# Mutating a nanobody against a DUF1433 domain-containing protein

The target was a DUF1433 domain-containing protein from Bacillales: MLRRILLLVLAALILQGCNDMSKEEKEEIVEKSTESAVQYFKEQKGWNVVINEHEFTDRTDGTEIFLFGYEKGNKDNKVHAMVNFAEGKYEVSLIGFDEDK

The starting nanobody, numbered sequentially along its chain: EVQLVESGGGLVKPGGSLRLSCAASGFISGIKYMAWFRQAPGKEREFVSAITKGGFLFYVDSVKGRFTISRDNAKNSLYLQMNSLRAEDTAVYYCAAGNKGPDLAEDYDYWGQGTLVTVSS

Backbone model:
């Protein structure tokens, strides 16, 4: 009885970090996801972008962040990127852009 | 409730073009995303392109430069212009509407019946 309770407490402590992200973890995700998105727009479109908004979502079991911004020097060229940050891999899954571009 | 009806599918040779249409009816003012998905024989339904209420466009990489998504708000219609068609574009194409995101099938609550596109020599 006591041995089982100890094991459940240890398991709960280990698992606590998987479901609740700290402020520091969220800031790291935003920073690294922004780096990946900026590089992606440069490589795929030749655009230097500024990312100035983000939104965490519950899509993909909470492993995806939406990023918003614009082309540097051309604020009318709005951009959107989705980055999957699962397993410490900051991979752009999709980009969105203004229908006039 | 939203209803979607696709049209414009057919048989076309590689390098050819088709334009798909999707007529939407019902309560569409609350819809954030409209999209095209496709399903090839023996494969899962996959994302092709989406457009947001605000006018953002999304494309899967394999169709960039060849396909153009557009809409006509006065006719409540969504379109997919498909150029430079290839054999691997053969699929049933579905129109979808939803609010959760642009590119996952589970993002979409409303689906049309599909229209068949066959690209063959």
């Amino acid at each position: 009885m006591l041995r089982r309770i100890l094991l459940l407490v240890l398991a709960a402590l280990i698992l606590q970090g998987c479901n609740d992200m700290s402020k520091e973890e969220k800031e790291e995700i935003v920073e690294k996801s922004t780096e990946s998105a900026v590089q992606y727009f440069k490589e795929q479109k030749g655009w230097n972008v500024v990312i100035n908004e983000h939104e965490f979502t519950d899509r993909t079991d909470g492993t995806e962040i939406f990023l918003f911004g614009y082309e540097k020097g051309n604020k009318d060229n709005k951009v959107h990127a989705m980055v999957n940050f699962a397993e410490g891999k900051y991979e752009v899954s999709l980009i969105g852009f203004d229908e006039d571009k | 409730e939203v209803q979607l009806v696709e049209s414009g599918g057919g048989l076309v040779k590689p390098g050819g073009s088709l334009r798909l249409s999707c007529a939407a009816s019902g309560f569409i003012s609350g819809i954030k995303y409209m999209a095209w998905f496709r399903q090839a024989p023996g494969k899962e339904r996959e994302f092709v392109s989406a457009i947001t209420k605000g006018g953002f466009l999304f494309y899967v990489d394999s169709v960039k430069g060849r396909f153009t998504i557009s809409r006509d708000n006065a006719k409540n219609s969504l379109y997919l212009q498909m150029n430079s068609l290839r054999a691997e574009d053969t699929a049933v194409y579905y129109c979808a509407a939803g609010n959760k995101g642009p590119d996952l099938a589970e993002d979409y609550d409303y689906w049309g019946q599909g229209t068949l596109v066959t690209v063959s020599s």

All structures and binding changes here were computed rather than measured, and reflect how a structure prediction model rated each variant's interface.

## Trial 1: L57R

The mutation L57R, in the nanobody's CDR2, came out about level with the starting design in the prediction. Like leucine, arginine made a backbone-to-backbone hydrogen bond with target F97 and rested against target E99. It added salt bridges to target D98 and D100, but binder G55 lost its backbone hydrogen bond to target E99, and binder Y59 lost contact with target F97. Gains and losses may have cancelled, and the starting design remained the current lead.

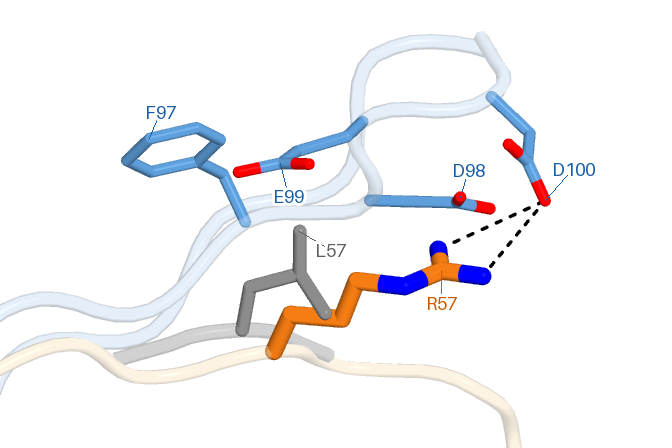
L57R beside target F97, D98, E99 and D100, with the old side chain in gray, the new one in orange and the target's residues in blue. Dashes in these pictures mark polar contacts in a single prediction; the text follows the consensus of the predictions, so the two can differ.

## Trial 2: Y33D

With Y33D in CDR1, the design fell far behind the current lead in the prediction. The tyrosine had only grazed target F66, yet the aspartate variant could not be placed reliably on the target. So faint a contact did not explain the drop. Perhaps the ring helped support the nanobody's own binding loops.

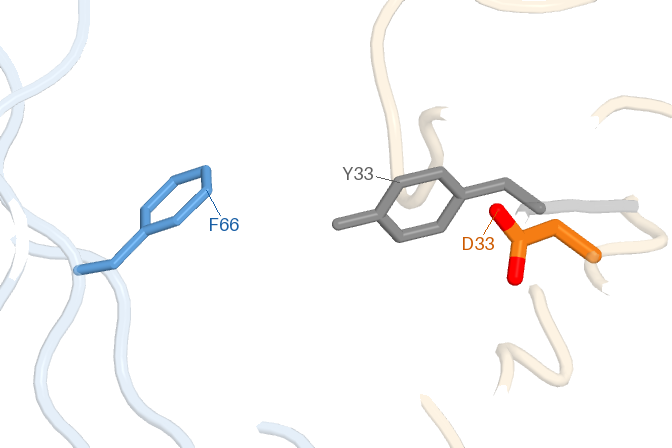
Y33D, shown with target F66.

## Trial 3: L57N

L57N put asparagine into CDR2 and came out far behind in the prediction. Leucine had lain against target E99 while its backbone bonded to target F97, whereas the variant had no dependable bound arrangement. Asparagine has the same backbone groups to offer, so its short, polar side chain may have been poorer at holding them in position.

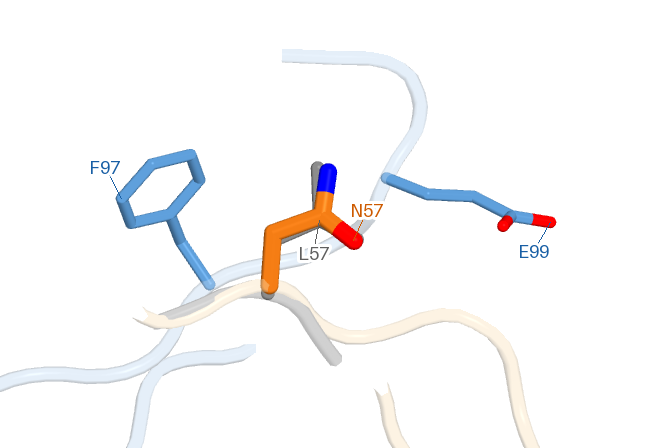
L57N laid onto the earlier design's pose, near target F97 and E99.

## Trial 4: L104D

The prediction put L104D, a CDR3 mutation, far behind the current lead. Leucine had leaned against target R59. An acid beside that arginine might seem a natural match, but no trustworthy complex emerged. Aspartate may have been too short to replace leucine's contact or to bring its charge to a useful place.

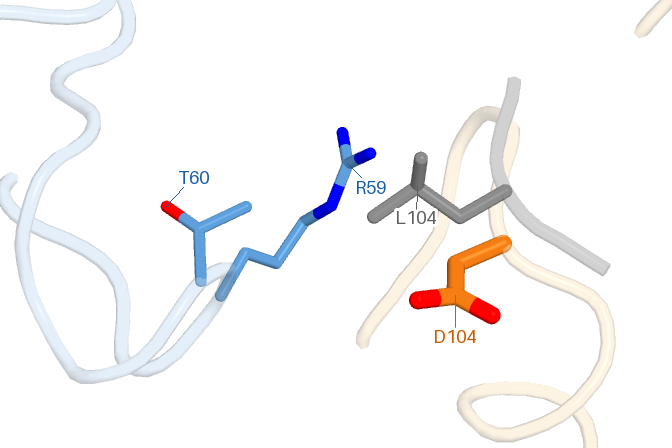
L104D next to target R59 and T60.

## Trial 5: P102Y

Also in CDR3, P102Y finished far behind in the prediction. Proline had nestled against M82 and L94, two hydrophobic residues on the target's strands, and with tyrosine the nanobody's placement became uncertain. Proline is compact and restricts its own backbone, so the mutation could have disturbed both the local fit and the shape of the loop.

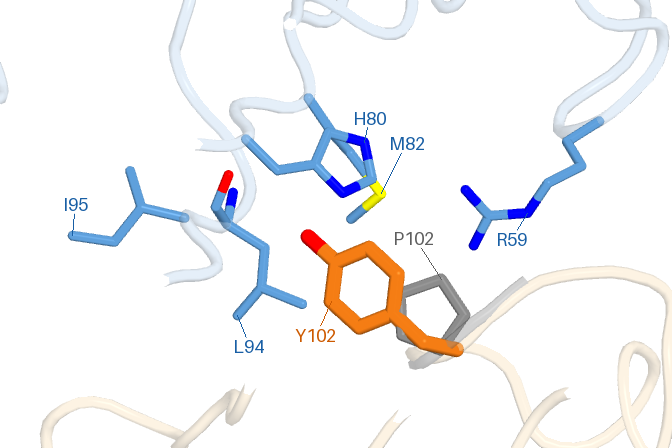
P102Y overlaid on the earlier design's pose, among target R59, H80, M82, L94 and I95.

## Trial 6: E106S

E106S removed a negative charge from CDR3 and came out roughly even with the current lead in the prediction. Neither glutamate nor serine kept up a contact with the target, which probably explained the indifference. The mutation was not carried forward.

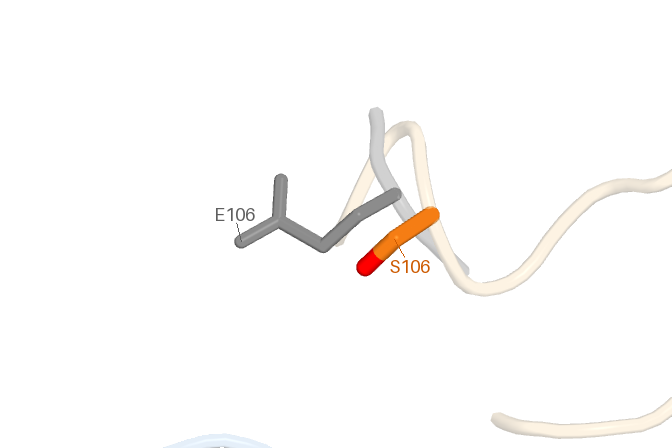
E106S, with no target residue close enough to be drawn.

## Trial 7: P102W

P102W, which brought tryptophan into CDR3, left the design behind in the prediction. Where proline had touched target M82 and L94, the variant gave no reliable structure from which to read new contacts. Losing proline's compact ring was again a plausible cause. Bulk alone seemed an incomplete explanation, since the smaller tyrosine had cost more.

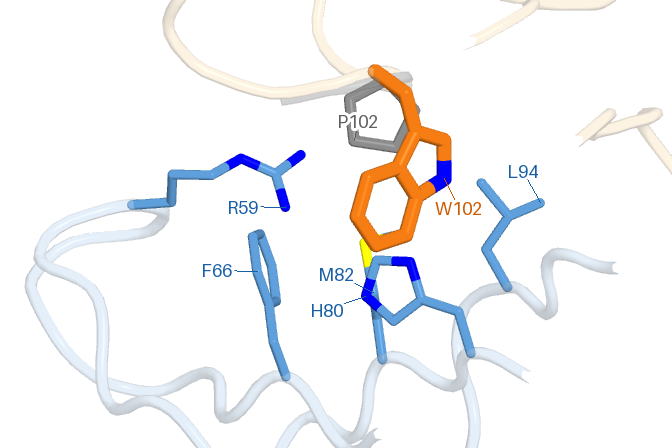
P102W laid onto the earlier design's pose, with target R59, F66, H80, M82 and L94.

## Trial 8: L57V

Shortening a CDR2 side chain with L57V brought the design out ahead in the prediction. Valine preserved leucine's backbone hydrogen bond to target F97 and its contact with target E99, and it also pressed against F97. Next door, binder F56 gained a contact with target H80.

Valine branches close to the backbone and favors an extended chain, which may have suited a segment paired with a target strand. The L57V variant became the current lead.

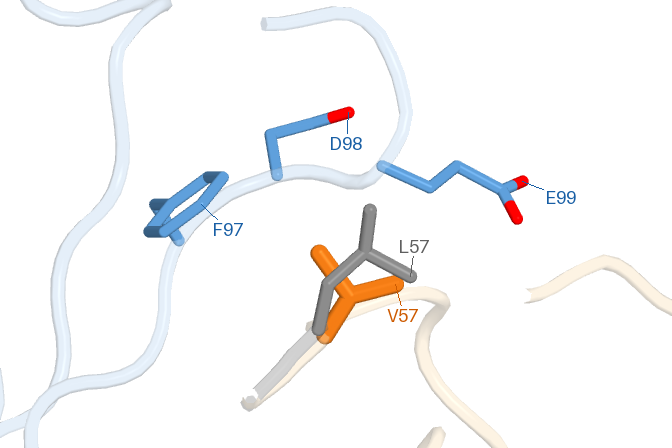
L57V alongside target F97, D98 and E99.

## Trial 9: D103Y

Made in CDR3 on top of L57V, D103Y came out far behind the current lead in the prediction. Aspartate had formed a salt bridge with target R59 and touched target L94, while the tyrosine variant found no convincing position on the target. A neutral ring cannot replace that charge pairing, though its extra bulk may also have mattered.

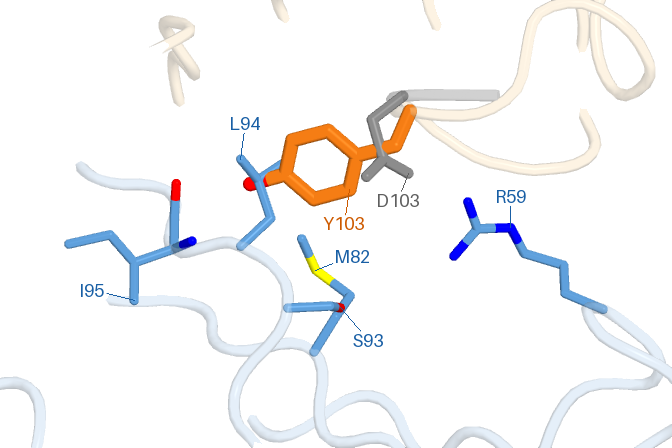
D103Y superimposed on the earlier design's pose, near target R59, M82, S93, L94 and I95.

## Trial 10: P102I

The CDR3 mutation P102I trailed the current lead by a wide margin in the prediction. Isoleucine is chemically suited to proline's partners, target M82 and L94, yet the modelled complex was unreliable. Together with the tyrosine and tryptophan results, this suggested that the position depended on proline's shape or backbone restraint, and that hydrophobicity was not enough.

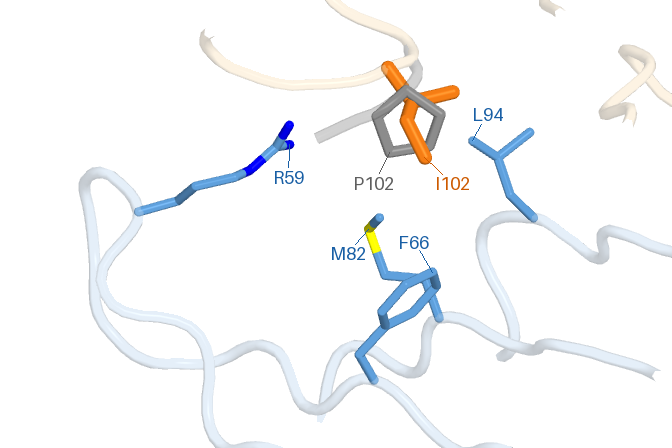
P102I with target R59, F66, M82 and L94.

## Trial 11: F58Y

F58Y added a hydroxyl to a CDR2 ring and came out ahead in the prediction. In the current lead, phenylalanine had lain across target H80, M82, L94, I95 and G96. Tyrosine stayed against L94, I95 and G96, gave up the M82 contact and formed a hydrogen bond to H80.

The likely benefit was a polar partner for the histidine from a ring that still covered the strand surface. F58Y joined L57V in the current lead.

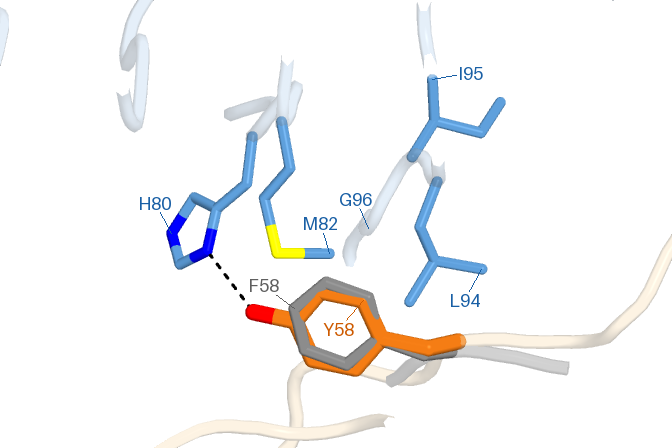
F58Y against target H80, M82, L94, I95 and G96.

## Trial 12: Y58N

Replacing that new tyrosine through Y58N sent the design far behind in the prediction. The hydrogen bond to target H80 and the packing across target L94, I95 and G96 gave way to an uncertain complex. Asparagine can form hydrogen bonds too, but it probably lacked the reach and broad surface of the ring.

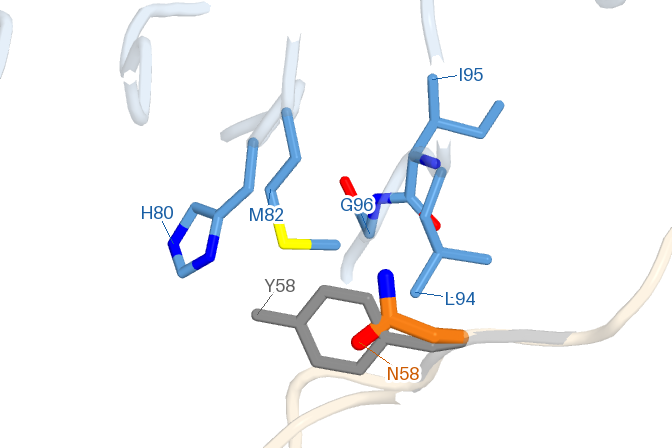
Y58N laid onto the earlier design's pose, beside target H80, M82, L94, I95 and G96.

## Trial 13: Y58E

Y58E, at the same CDR2 position, landed far behind the current lead in the prediction. No dependable structure showed whether glutamate could take over tyrosine's bond to target H80. A charged group would probably be costly to bury against target L94, I95 and G96, a surface that had accepted both aromatic residues.

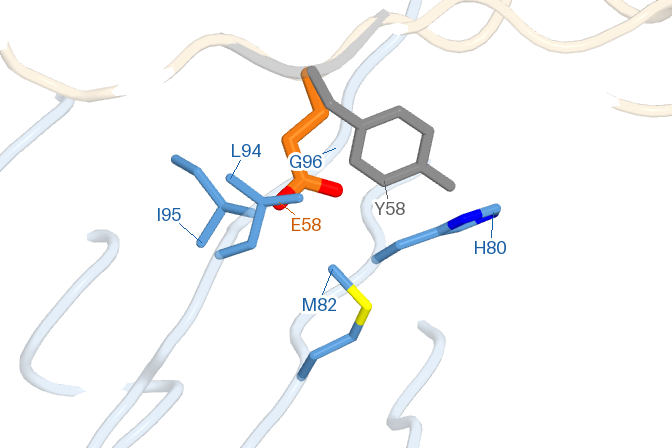
Y58E overlaid on the earlier design's pose, with target H80, M82, L94, I95 and G96.

## Trial 14: L104E

In CDR3, L104E came out neither ahead nor behind in the prediction. Glutamate lay against target R59 as leucine had and added a salt bridge to it, while binder F56 picked up a contact with target G96.

Its extra carbon may explain why glutamate was tolerated where aspartate, in an earlier design, was not. The new bridge perhaps added little because binder D103 and D107 already paired with the same arginine. The current lead kept L104.

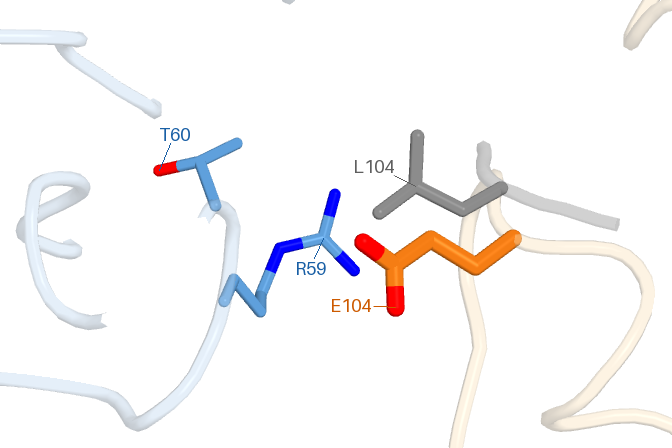
L104E near target R59 and T60.

## Trial 15: V57K

V57K placed a positive charge in CDR2, and the variant dropped far behind in the prediction. Lysine retained the backbone hydrogen bond to target F97 and made a salt bridge with target D100, but lost valine's packing against target F97 and E99. Binder G55 also lost its backbone bond to target E99, and binder F56 its contact with target F97.

As with arginine, a new charge pair came with losses among the neighbors. Measured against valine, the bridge apparently fell well short of repaying them.

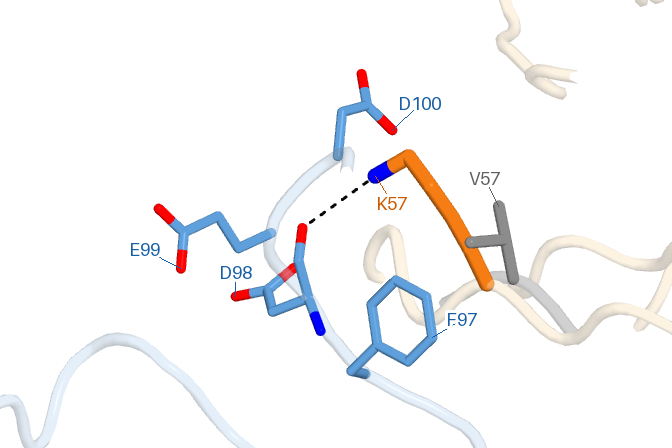
V57K with target F97, D98, E99 and D100.

## Trial 16: V57I

Lengthening the same side chain by one carbon, V57I came out behind the current lead in the prediction. Isoleucine and valine both made the backbone bond to target F97 and both touched target F97 and E99, so the contacts did not explain the difference. Since both branch near the backbone, valine's smaller size may have been part of its advantage.

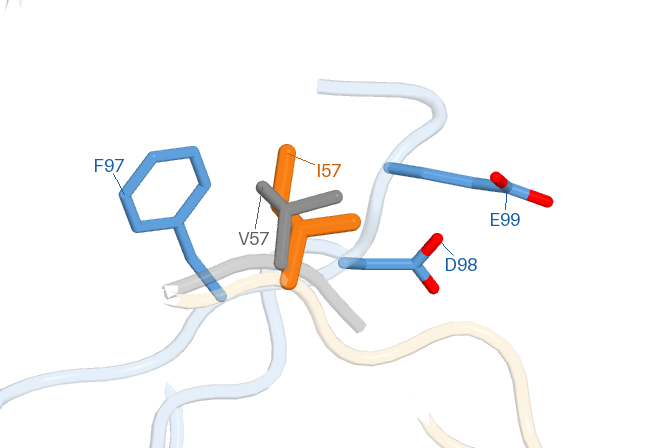
V57I beside target F97, D98 and E99.

## Trial 17: F56L

The CDR2 mutation F56L moved the design far ahead in the prediction. Phenylalanine had touched target K78, V79, H80 and F97, whereas leucine touched only K78 and F97.

The narrower set of contacts did not account for the gain. Possibly the smaller hydrophobic side chain fitted more easily against the target's lysine chain and phenylalanine ring, letting the rest of CDR2 settle. F56L was carried into the current lead.

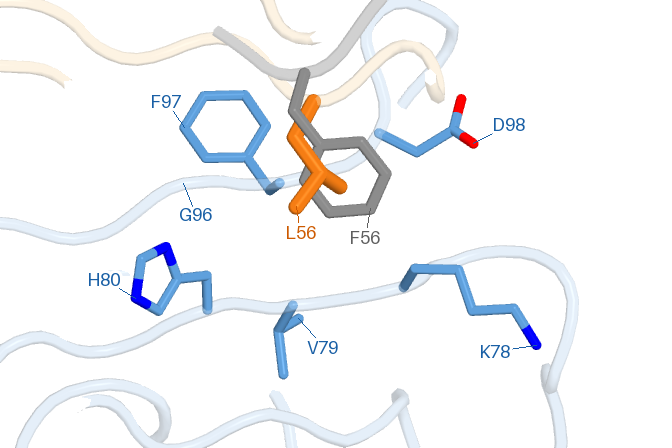
F56L among target K78, V79, H80, G96, F97 and D98.

## Trial 18: Y33F

Y33F took the hydroxyl off the CDR1 tyrosine and ran about level with the current lead in the prediction. Tyrosine had only brushed target F66 and H80, and phenylalanine made no lasting contact with the target. Set beside the large loss with aspartate, this suggested that the ring mattered more than the hydroxyl, perhaps within the nanobody itself. Y33 was retained.

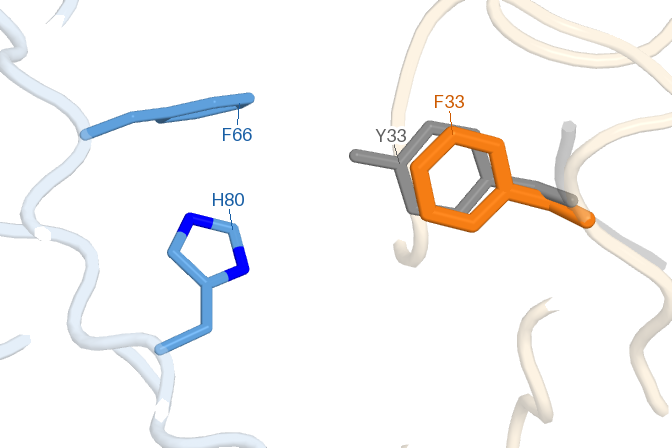
Y33F, shown with target F66 and H80.

## Trial 19: D107E

The prediction showed essentially a tie between the CDR3 mutation D107E and the current lead. Aspartate had both rested against target R59 and formed a salt bridge with it, and glutamate kept only the bridge. The charge seemed to matter more than the exact length of the side chain, and D107 stayed.

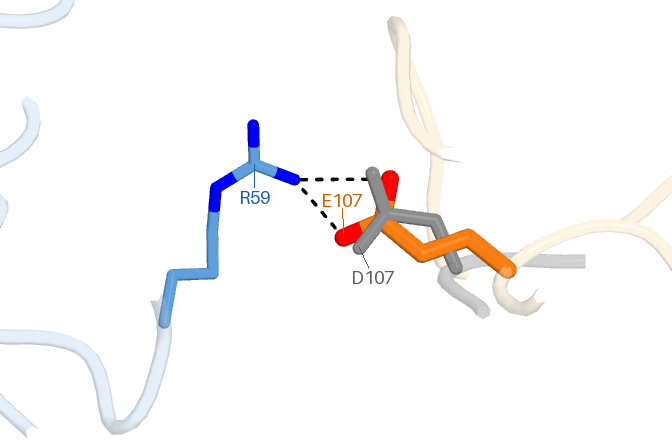
D107E next to target R59.

## The final design

The best design combined F56L, L57V and F58Y, three adjacent CDR2 mutations, and came out far ahead of the starting nanobody in the prediction. Its interface was modelled with confidence.

The final sequence: EVQLVESGGGLVKPGGSLRLSCAASGFISGIKYMAWFRQAPGKEREFVSAITKGGLVYYVDSVKGRFTISRDNAKNSLYLQMNSLRAEDTAVYYCAAGNKGPDLAEDYDYWGQGTLVTVSS

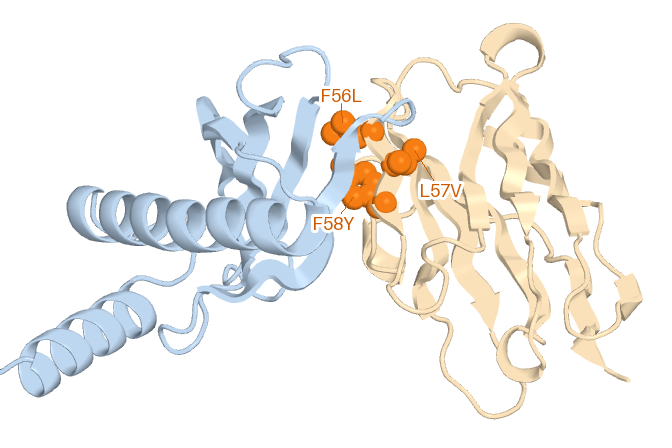
The whole final complex, with the target in pale blue, the binder in pale orange and the side chains changed by F56L, L57V and F58Y as orange spheres.

## What this target wants from a binder

The predictions favored a CDR2 that ran along the target's strand, with backbone hydrogen bonds from binder G55 to target E99 and from binder V57 to target F97. Modest hydrophobic side chains did best here: leucine at 56 against target K78 and F97, and valine at 57 against target F97 and E99. Binder position 58 favored an aromatic ring over target L94, I95 and G96, preferably tyrosine with its hydrogen bond to target H80. Binder Y59 and the framework residue F47 added contacts with target F97 and L94 respectively, though neither they nor G55 were varied.

In CDR3, the predictions favored proline at 102 against target M82 and L94, and acidic partners for target R59 at binder positions 103 and 107. Either acid served at 107. Position 104 accepted leucine or glutamate, both able to lie against that arginine. In CDR1, either tyrosine or phenylalanine served at 33, despite little or no contact with the target.

The changes to avoid, by these predictions, were asparagine or glutamate at binder position 58, larger residues in place of P102, tyrosine in place of D103, aspartate at 33 or 104, and asparagine, lysine or even isoleucine at 57. Added salt bridges never improved predicted binding. The gains came from small adjustments to side chains already at the interface, with the backbone pairing left intact.